# Reshaping a nanobody against archease

The target is a bacterial archease: MRKKFEFLPHTADFKIRVYGKNLNSLINNALSALKAFWQPKLTKKKRKIEINLEDKDLPSLIINFLSEILSQTYIKKTIFLKFKGKILEERKIKGIVLGYEFKWLKKDIKAITYHQTNLFFANGLYTFEFIIDI

The starting binder is a nanobody: EVQLVESGGGLVQPGGSLRLSCTTSTSLLGLKGMGWYRQAPGKQRELVASITKSGKEDYADSMKGRFTISRDNARNTVFLEMNNLTTEDTAVYYCNALLRPRRYQFRNYWGQGTQVTVSS

Here is the predicted structure of the unmutated complex.
């Protein structure tokens, strides 16, 4: 049988859904999700960065934070795993993020954008969704 | 869209040297940073060296002392000087560029790669 056409997977997007009982756990679970995606080989070399960001609302703030983490990951060859700090007034995030140097990443993240982000709170649980291009 | 073109790969004997170049289609001043990665046959792509917008250099431990990353902002070019090469350095070398055009955006660009072969 001869097909006239078919739609093939051409680019893969991953939608990531992250849960947290509070905003700090939500942020840390987002970091864990990125590590789980990258499947890195870590060394024992520790690194840290300082974060001091402000934005208009929580979804924008979280994407701003994650975008900075992605940038710093490739710049410093480091997987950041633990945020220690405060999220204030749902508009500010301030603290440090701790991580370990990576030797390699099994998978790569080509882009992250604000498109199709969602944040909601139901049944005592924050849920945050965002898309990465691979 | 940022395009990256690597050059300078080739065949070299053990103990030899090569200089890789990566030319970008955009100003280096607009990038957050650039790096070199490599992928040997059957292995994962690994970081070799990186350089930030401010010029801070970082190297994988196994490359320290042998490899040097540098840049020429006027030519939109980043270099990797590789010395004392061994057969274990045989790989495709990829240039990487990091762009954050807006605070809500991250973009990670890769070149097509240049082959480095270290063999007698």

The site combines a target helix, running through Ser60 to Lys76, with nearby strands and loops, including Lys103 to Tyr114. Every structure and outcome here is a prediction, and none rests on a binding measurement. Residues are numbered sequentially along each chain, not by an antibody scheme. Each round makes one swap in the working design, the best binder so far.

## Round 1: Phe106→Leu

Phe106, in the binder's CDR3 loop, rests against target Leu70, Ser71, Tyr74, Ala111 and Ile112, and shares a backbone hydrogen bond with Ile112. Can leucine take its place?

Result: The variant ranks far worse. No reliable pose emerges, but leucine probably cannot fill the space between helix and strand as a flat ring does.

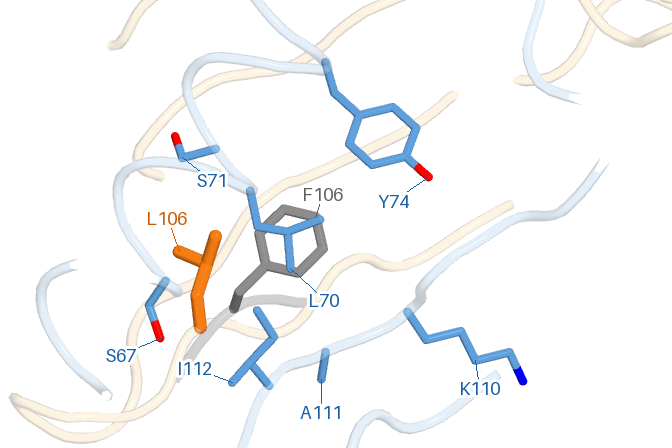
Phe106→Leu near target Leu70, Tyr74 and Ile112, with the old side chain gray, the new one orange and target residues blue. These views use one predicted model apiece and draw its polar contacts as dashes; the discussion ignores those that don't recur across predictions.

## Round 2: Gln105→Leu

Gln105 in CDR3 only grazes target Ser67, Ile112 and Thr113. What does a hydrophobic leucine do here?

Result: It ranks worse. Leucine settles against Thr113, so the contacts do not explain the drop. This position may prefer a polar side chain.

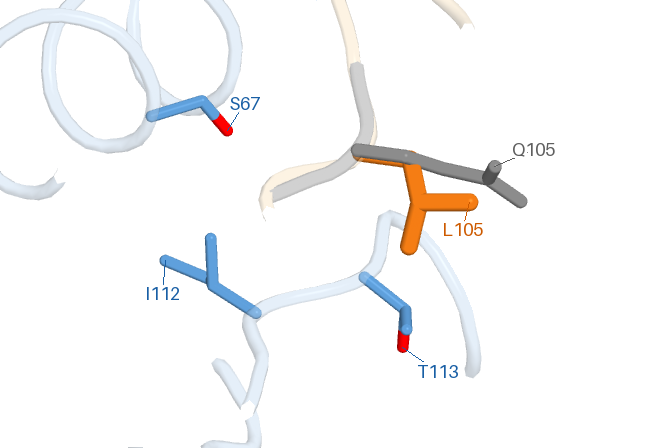
Gln105→Leu beside target Ser67, Ile112 and Thr113.

## Round 3: Tyr104→Val

Tyr104 in CDR3 hydrogen-bonds to target Asp55 and also lies against Ser60, Ile63 and Tyr114. How does a compact valine compare?

Result: Valine ranks worse, and the binder's placement becomes uncertain. The short side chain cannot form that hydrogen bond and likely gives up packing too.

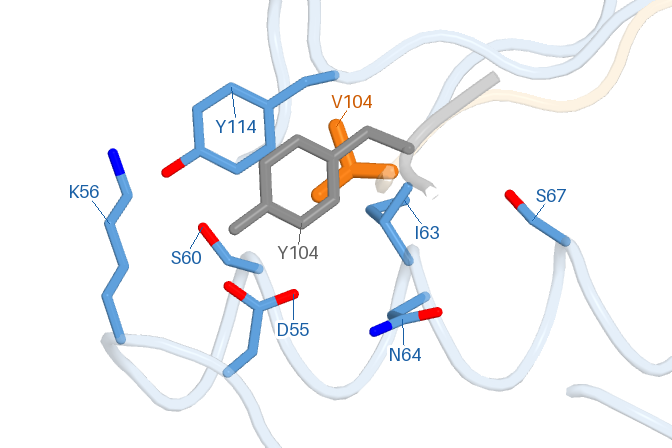
Tyr104→Val among target Asp55, Ser60, Ile63 and Tyr114.

## Round 4: Arg103→Pro

Arg103 in CDR3 forms a salt bridge with target Asp55 and leans on Asn64. What happens with a rigid proline?

Result: The design ranks worse. Proline merely brushes Asp55, Asn64 and Ser67. Binder Lys32 gains contact with target Ser71, but that apparently cannot repay the lost salt bridge and packing.

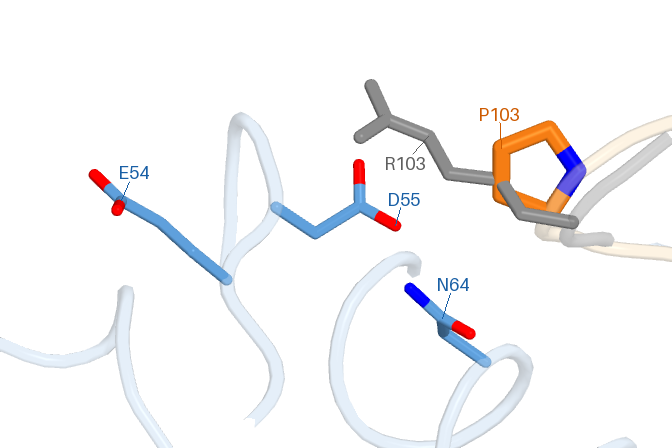
Arg103→Pro near target Glu54, Asp55 and Asn64.

## Round 5: Asp58→Pro

In CDR2, Asp58 makes salt bridges with target Arg47 and Lys77. Would proline suit this position?

Result: This swap ranks far worse and yields no dependable pose. Removing the negative charge that faces two positive residues is a plausible cause, and proline may also distort the backbone.

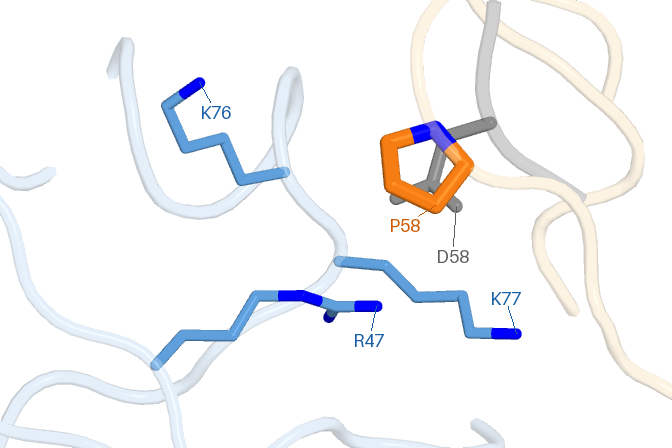
Asp58→Pro beside target Arg47, Lys76 and Lys77.

## Round 6: Phe106→Pro

Binder Phe106 meets the target helix with its ring and target Ile112 with both ring and backbone. How does proline fare there?

Result: Proline ranks far worse, with no convincing placement on the target. It lacks both the aromatic ring and a backbone NH, so packing and strand pairing may suffer together.

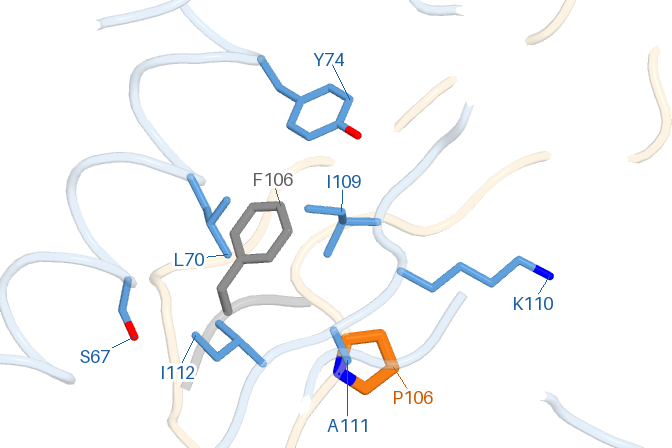
Phe106→Pro, overlaid on the earlier pose, near target Leu70, Tyr74 and Ile112.

## Round 7: Phe106→Tyr

Tyrosine keeps the ring that binder Phe106 sets against target Leu70, Ser71 and Ile112, and adds a hydroxyl. What difference does that make?

Result: The design ranks far worse. Its pose is unresolved, but the hydroxyl may be too bulky or too polar for this largely hydrophobic spot.

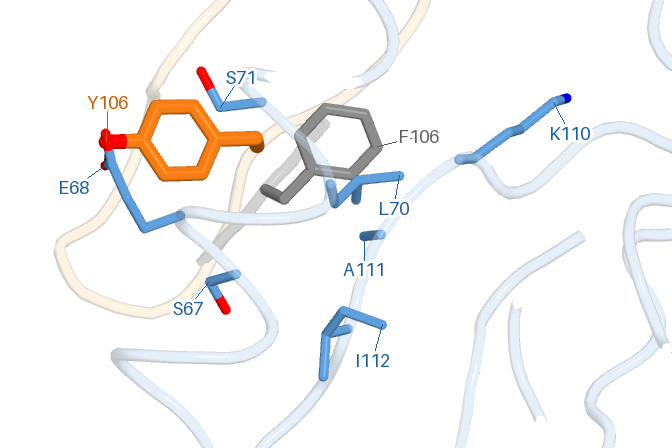
Phe106→Tyr among target Ser67, Leu70, Ser71 and Ile112.

## Round 8: Arg100→Pro

Arg100 in CDR3 lies along the target helix, hydrogen-bonding to Asn64, touching Ser67 and forming a salt bridge with Glu68. Can proline serve here?

Result: It ranks far worse, and no trustworthy pose is found. Proline has neither the reach nor the charge for these contacts, and may bend the loop as well.

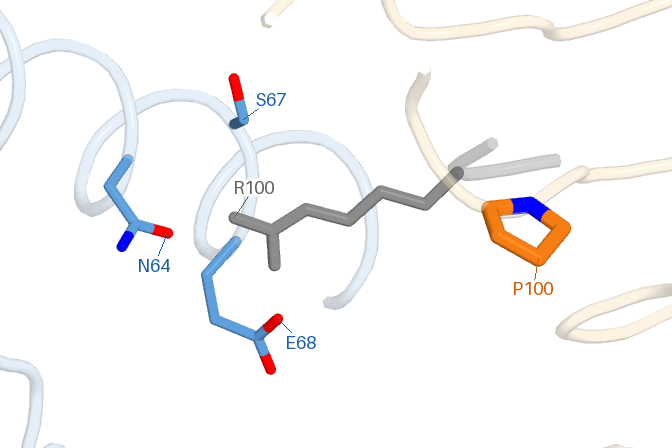
Arg100→Pro, overlaid on the earlier pose, beside target Asn64, Ser67 and Glu68.

## Round 9: Tyr104→His

Binder Tyr104 hydrogen-bonds to target Asp55 and contacts Ser60, Ile63 and Tyr114. What follows from histidine's smaller ring?

Result: Histidine ranks better and enters the working design. It keeps the Asp55 bond and the Ser60 contact, and trades Ile63 and Tyr114 for Asn64. Binder Arg100 also gains packing against target Ser71. A compact polar ring seems to suit these polar neighbors while preserving a bond that valine cannot make.

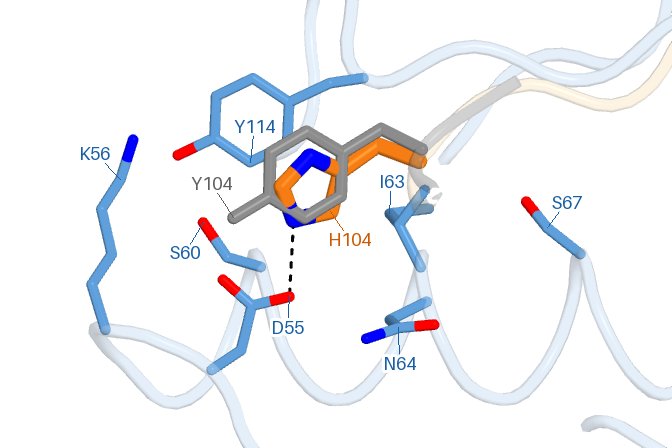
Tyr104→His among target Asp55, Ser60, Ile63 and Asn64.

## Round 10: Phe106→Tyr

With His104 in place, binder Phe106 touches target Ser67 as well as its earlier partners. How does tyrosine do in this setting?

Result: Once more it ranks far worse, without a credible pose. The difficulty probably lies with the hydroxyl itself, whichever ring occupies position 104.

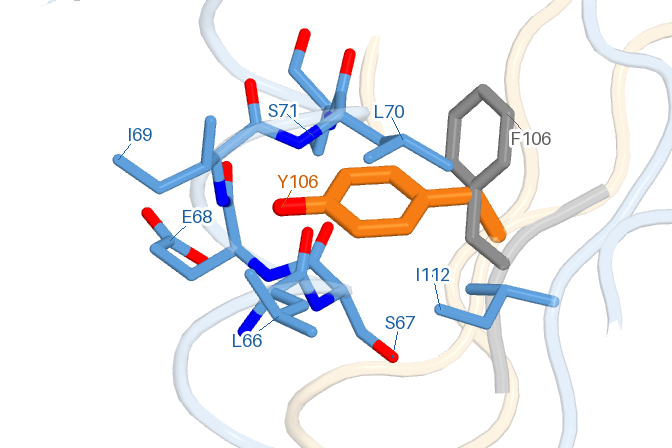
Phe106→Tyr, overlaid on the earlier pose, near target Ser67, Leu70 and Ile112.

## Round 11: Arg100→His

Binder Arg100 now spans target Asn64, Ser67, Glu68 and Ser71. Can histidine cover this stretch of helix?

Result: The swap ranks far worse. Histidine touches Glu68 and hydrogen-bonds to Ser71, but the salt bridge and the Asn64 bond disappear. Binder His104 loses target Asp55, and binder Tyr59 loses its bond to target Lys77. A new salt bridge from binder Arg107 to target Asp133 does not compensate, suggesting that arginine's length and charge help seat the whole binder.

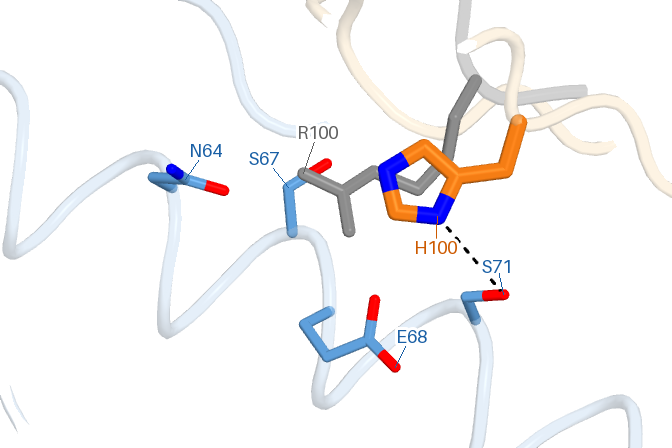
Arg100→His beside target Asn64, Ser67, Glu68 and Ser71.

## Round 12: Ser50→Gly

Ser50 in CDR2 hydrogen-bonds to the backbone of target Ile75. What if glycine removes the side chain?

Result: Glycine ranks worse. It makes no lasting target contact, and the missing bond likely outweighs a new one between binder His104 and the backbone of target Ser60.

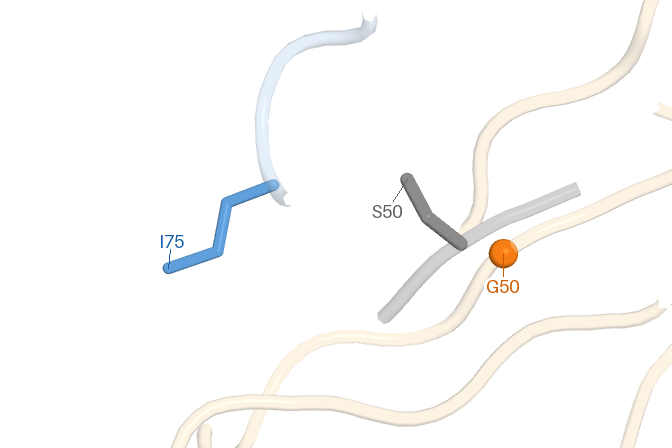
Ser50→Gly next to target Ile75.

## Round 13: Asp58→Thr

Binder Asp58 pairs its charge with target Arg47 and Lys77. Will a polar but neutral threonine do?

Result: The variant ranks far worse. Threonine finds no stable target partner, and the backbone of binder Tyr59 loses its bond to Lys77. Together with the proline swap, this points to a need for negative charge.

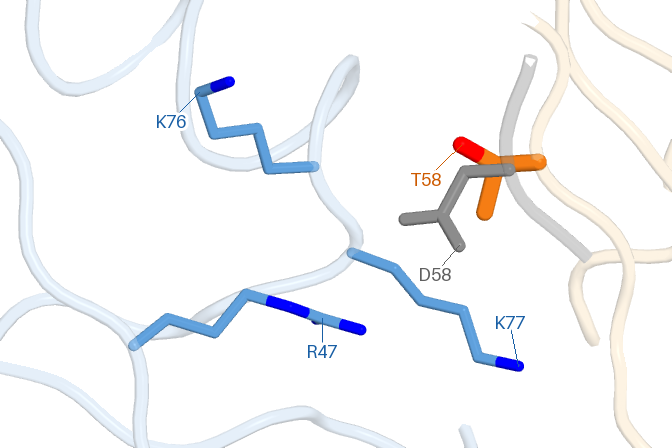
Asp58→Thr near target Arg47, Lys76 and Lys77.

## Round 14: Gln105→Pro

In the working design, Gln105 rests on target Thr113. What comes of stiffening the loop here with proline?

Result: It ranks far worse. Proline contacts Ile112 and Thr113, and binder Lys32, Tyr37 and Phe106 gain contacts with the target helix. However, binder Arg100 and Arg103 lose packing on target Ser71 and Asn64 respectively, and binder His104 loses its bond to target Asp55. Proline probably reshapes the loop at its neighbors' expense.

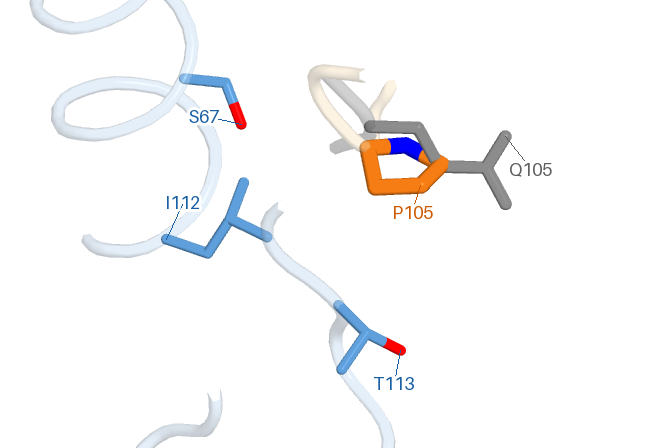
Gln105→Pro beside target Ser67, Ile112 and Thr113.

## Round 15: Leu98→Ile

Leu98 in CDR3 sits against target Tyr74 and Ile75. Does moving its branch point, as isoleucine does, matter?

Result: Isoleucine ranks better and joins His104 in the working design. It keeps both contacts and adds Ser71. Binder Phe106 now also reaches target Ile109 and Lys110, and binder Leu47 regains a backbone bond to target Lys103. Branching nearer the backbone may seat the loop more snugly.

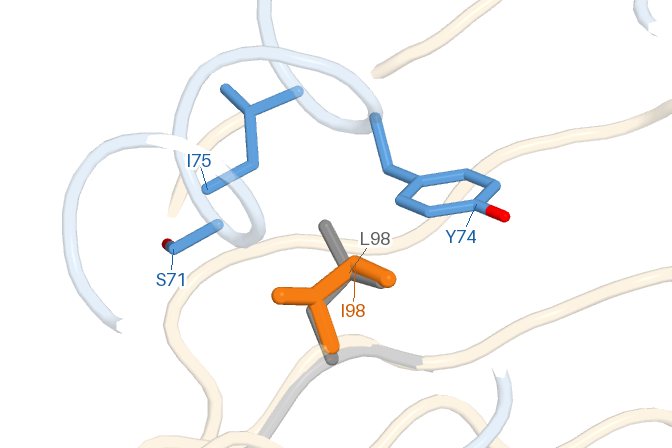
Leu98→Ile against target Ser71, Tyr74 and Ile75.

## Round 16: Phe106→Ile

Binder Phe106 now contacts target Ser67, Leu70, Ser71, Tyr74 and Ile109 through Ile112. How does isoleucine fit there?

Result: This design ranks far worse. Isoleucine keeps the Ile112 backbone bond but misses Tyr74 and Ile109 through Ala111, while binder Ile98 and Arg100 each lose some packing. Binder His104 and Asn108 gain hydrogen bonds, which seemingly cannot replace the ring's broad surface.

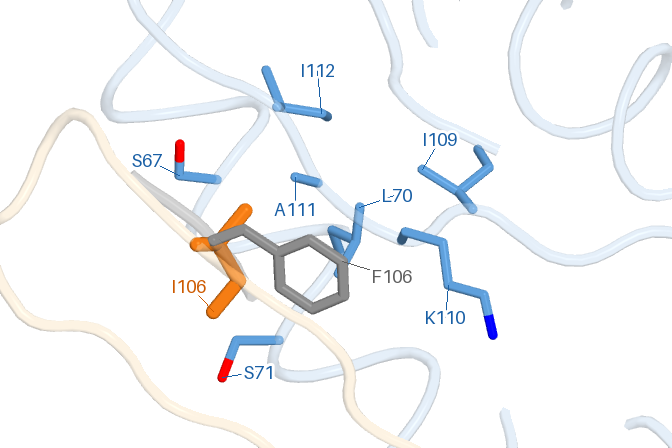
Phe106→Ile among target Ser67, Leu70, Ser71 and Ile112.

## The final design

The best design carries Leu98→Ile and Tyr104→His: EVQLVESGGGLVQPGGSLRLSCTTSTSLLGLKGMGWYRQAPGKQRELVASITKSGKEDYADSMKGRFTISRDNARNTVFLEMNNLTTEDTAVYYCNAILRPRRHQFRNYWGQGTQVTVSS

It ranks far better than the start, and its interface is predicted with moderate confidence.

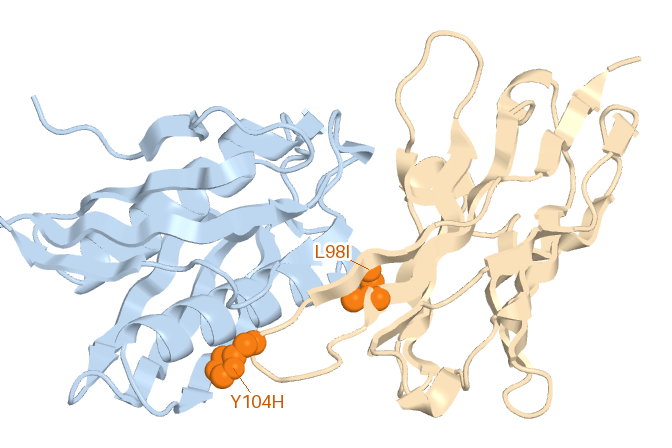
The final complex, with the target pale blue, the binder pale orange, and the Leu98→Ile and Tyr104→His side chains as orange spheres.

## What this target wants

The predictions favor a CDR3 that bridges the target's helix and neighboring strand. At its center they call for phenylalanine at binder position 106, where leucine, isoleucine, proline and even tyrosine rank far worse. They prefer isoleucine at 98, against target Tyr74 and Ile75, and a small hydrogen-bonding ring at 104, facing target Asp55.

Around this core they favor matched charges: binder Arg100 with target Glu68, binder Arg103 with target Asp55, and binder Asp58 with target Arg47 and Lys77. The binder's polar Ser50 and Gln105 also outrank the replacements tried.

The predictions discourage removing those charges or placing proline at 58, 100, 103, 105 or 106. As position 105 shows, extra packing alone does not ensure a better-ranked design.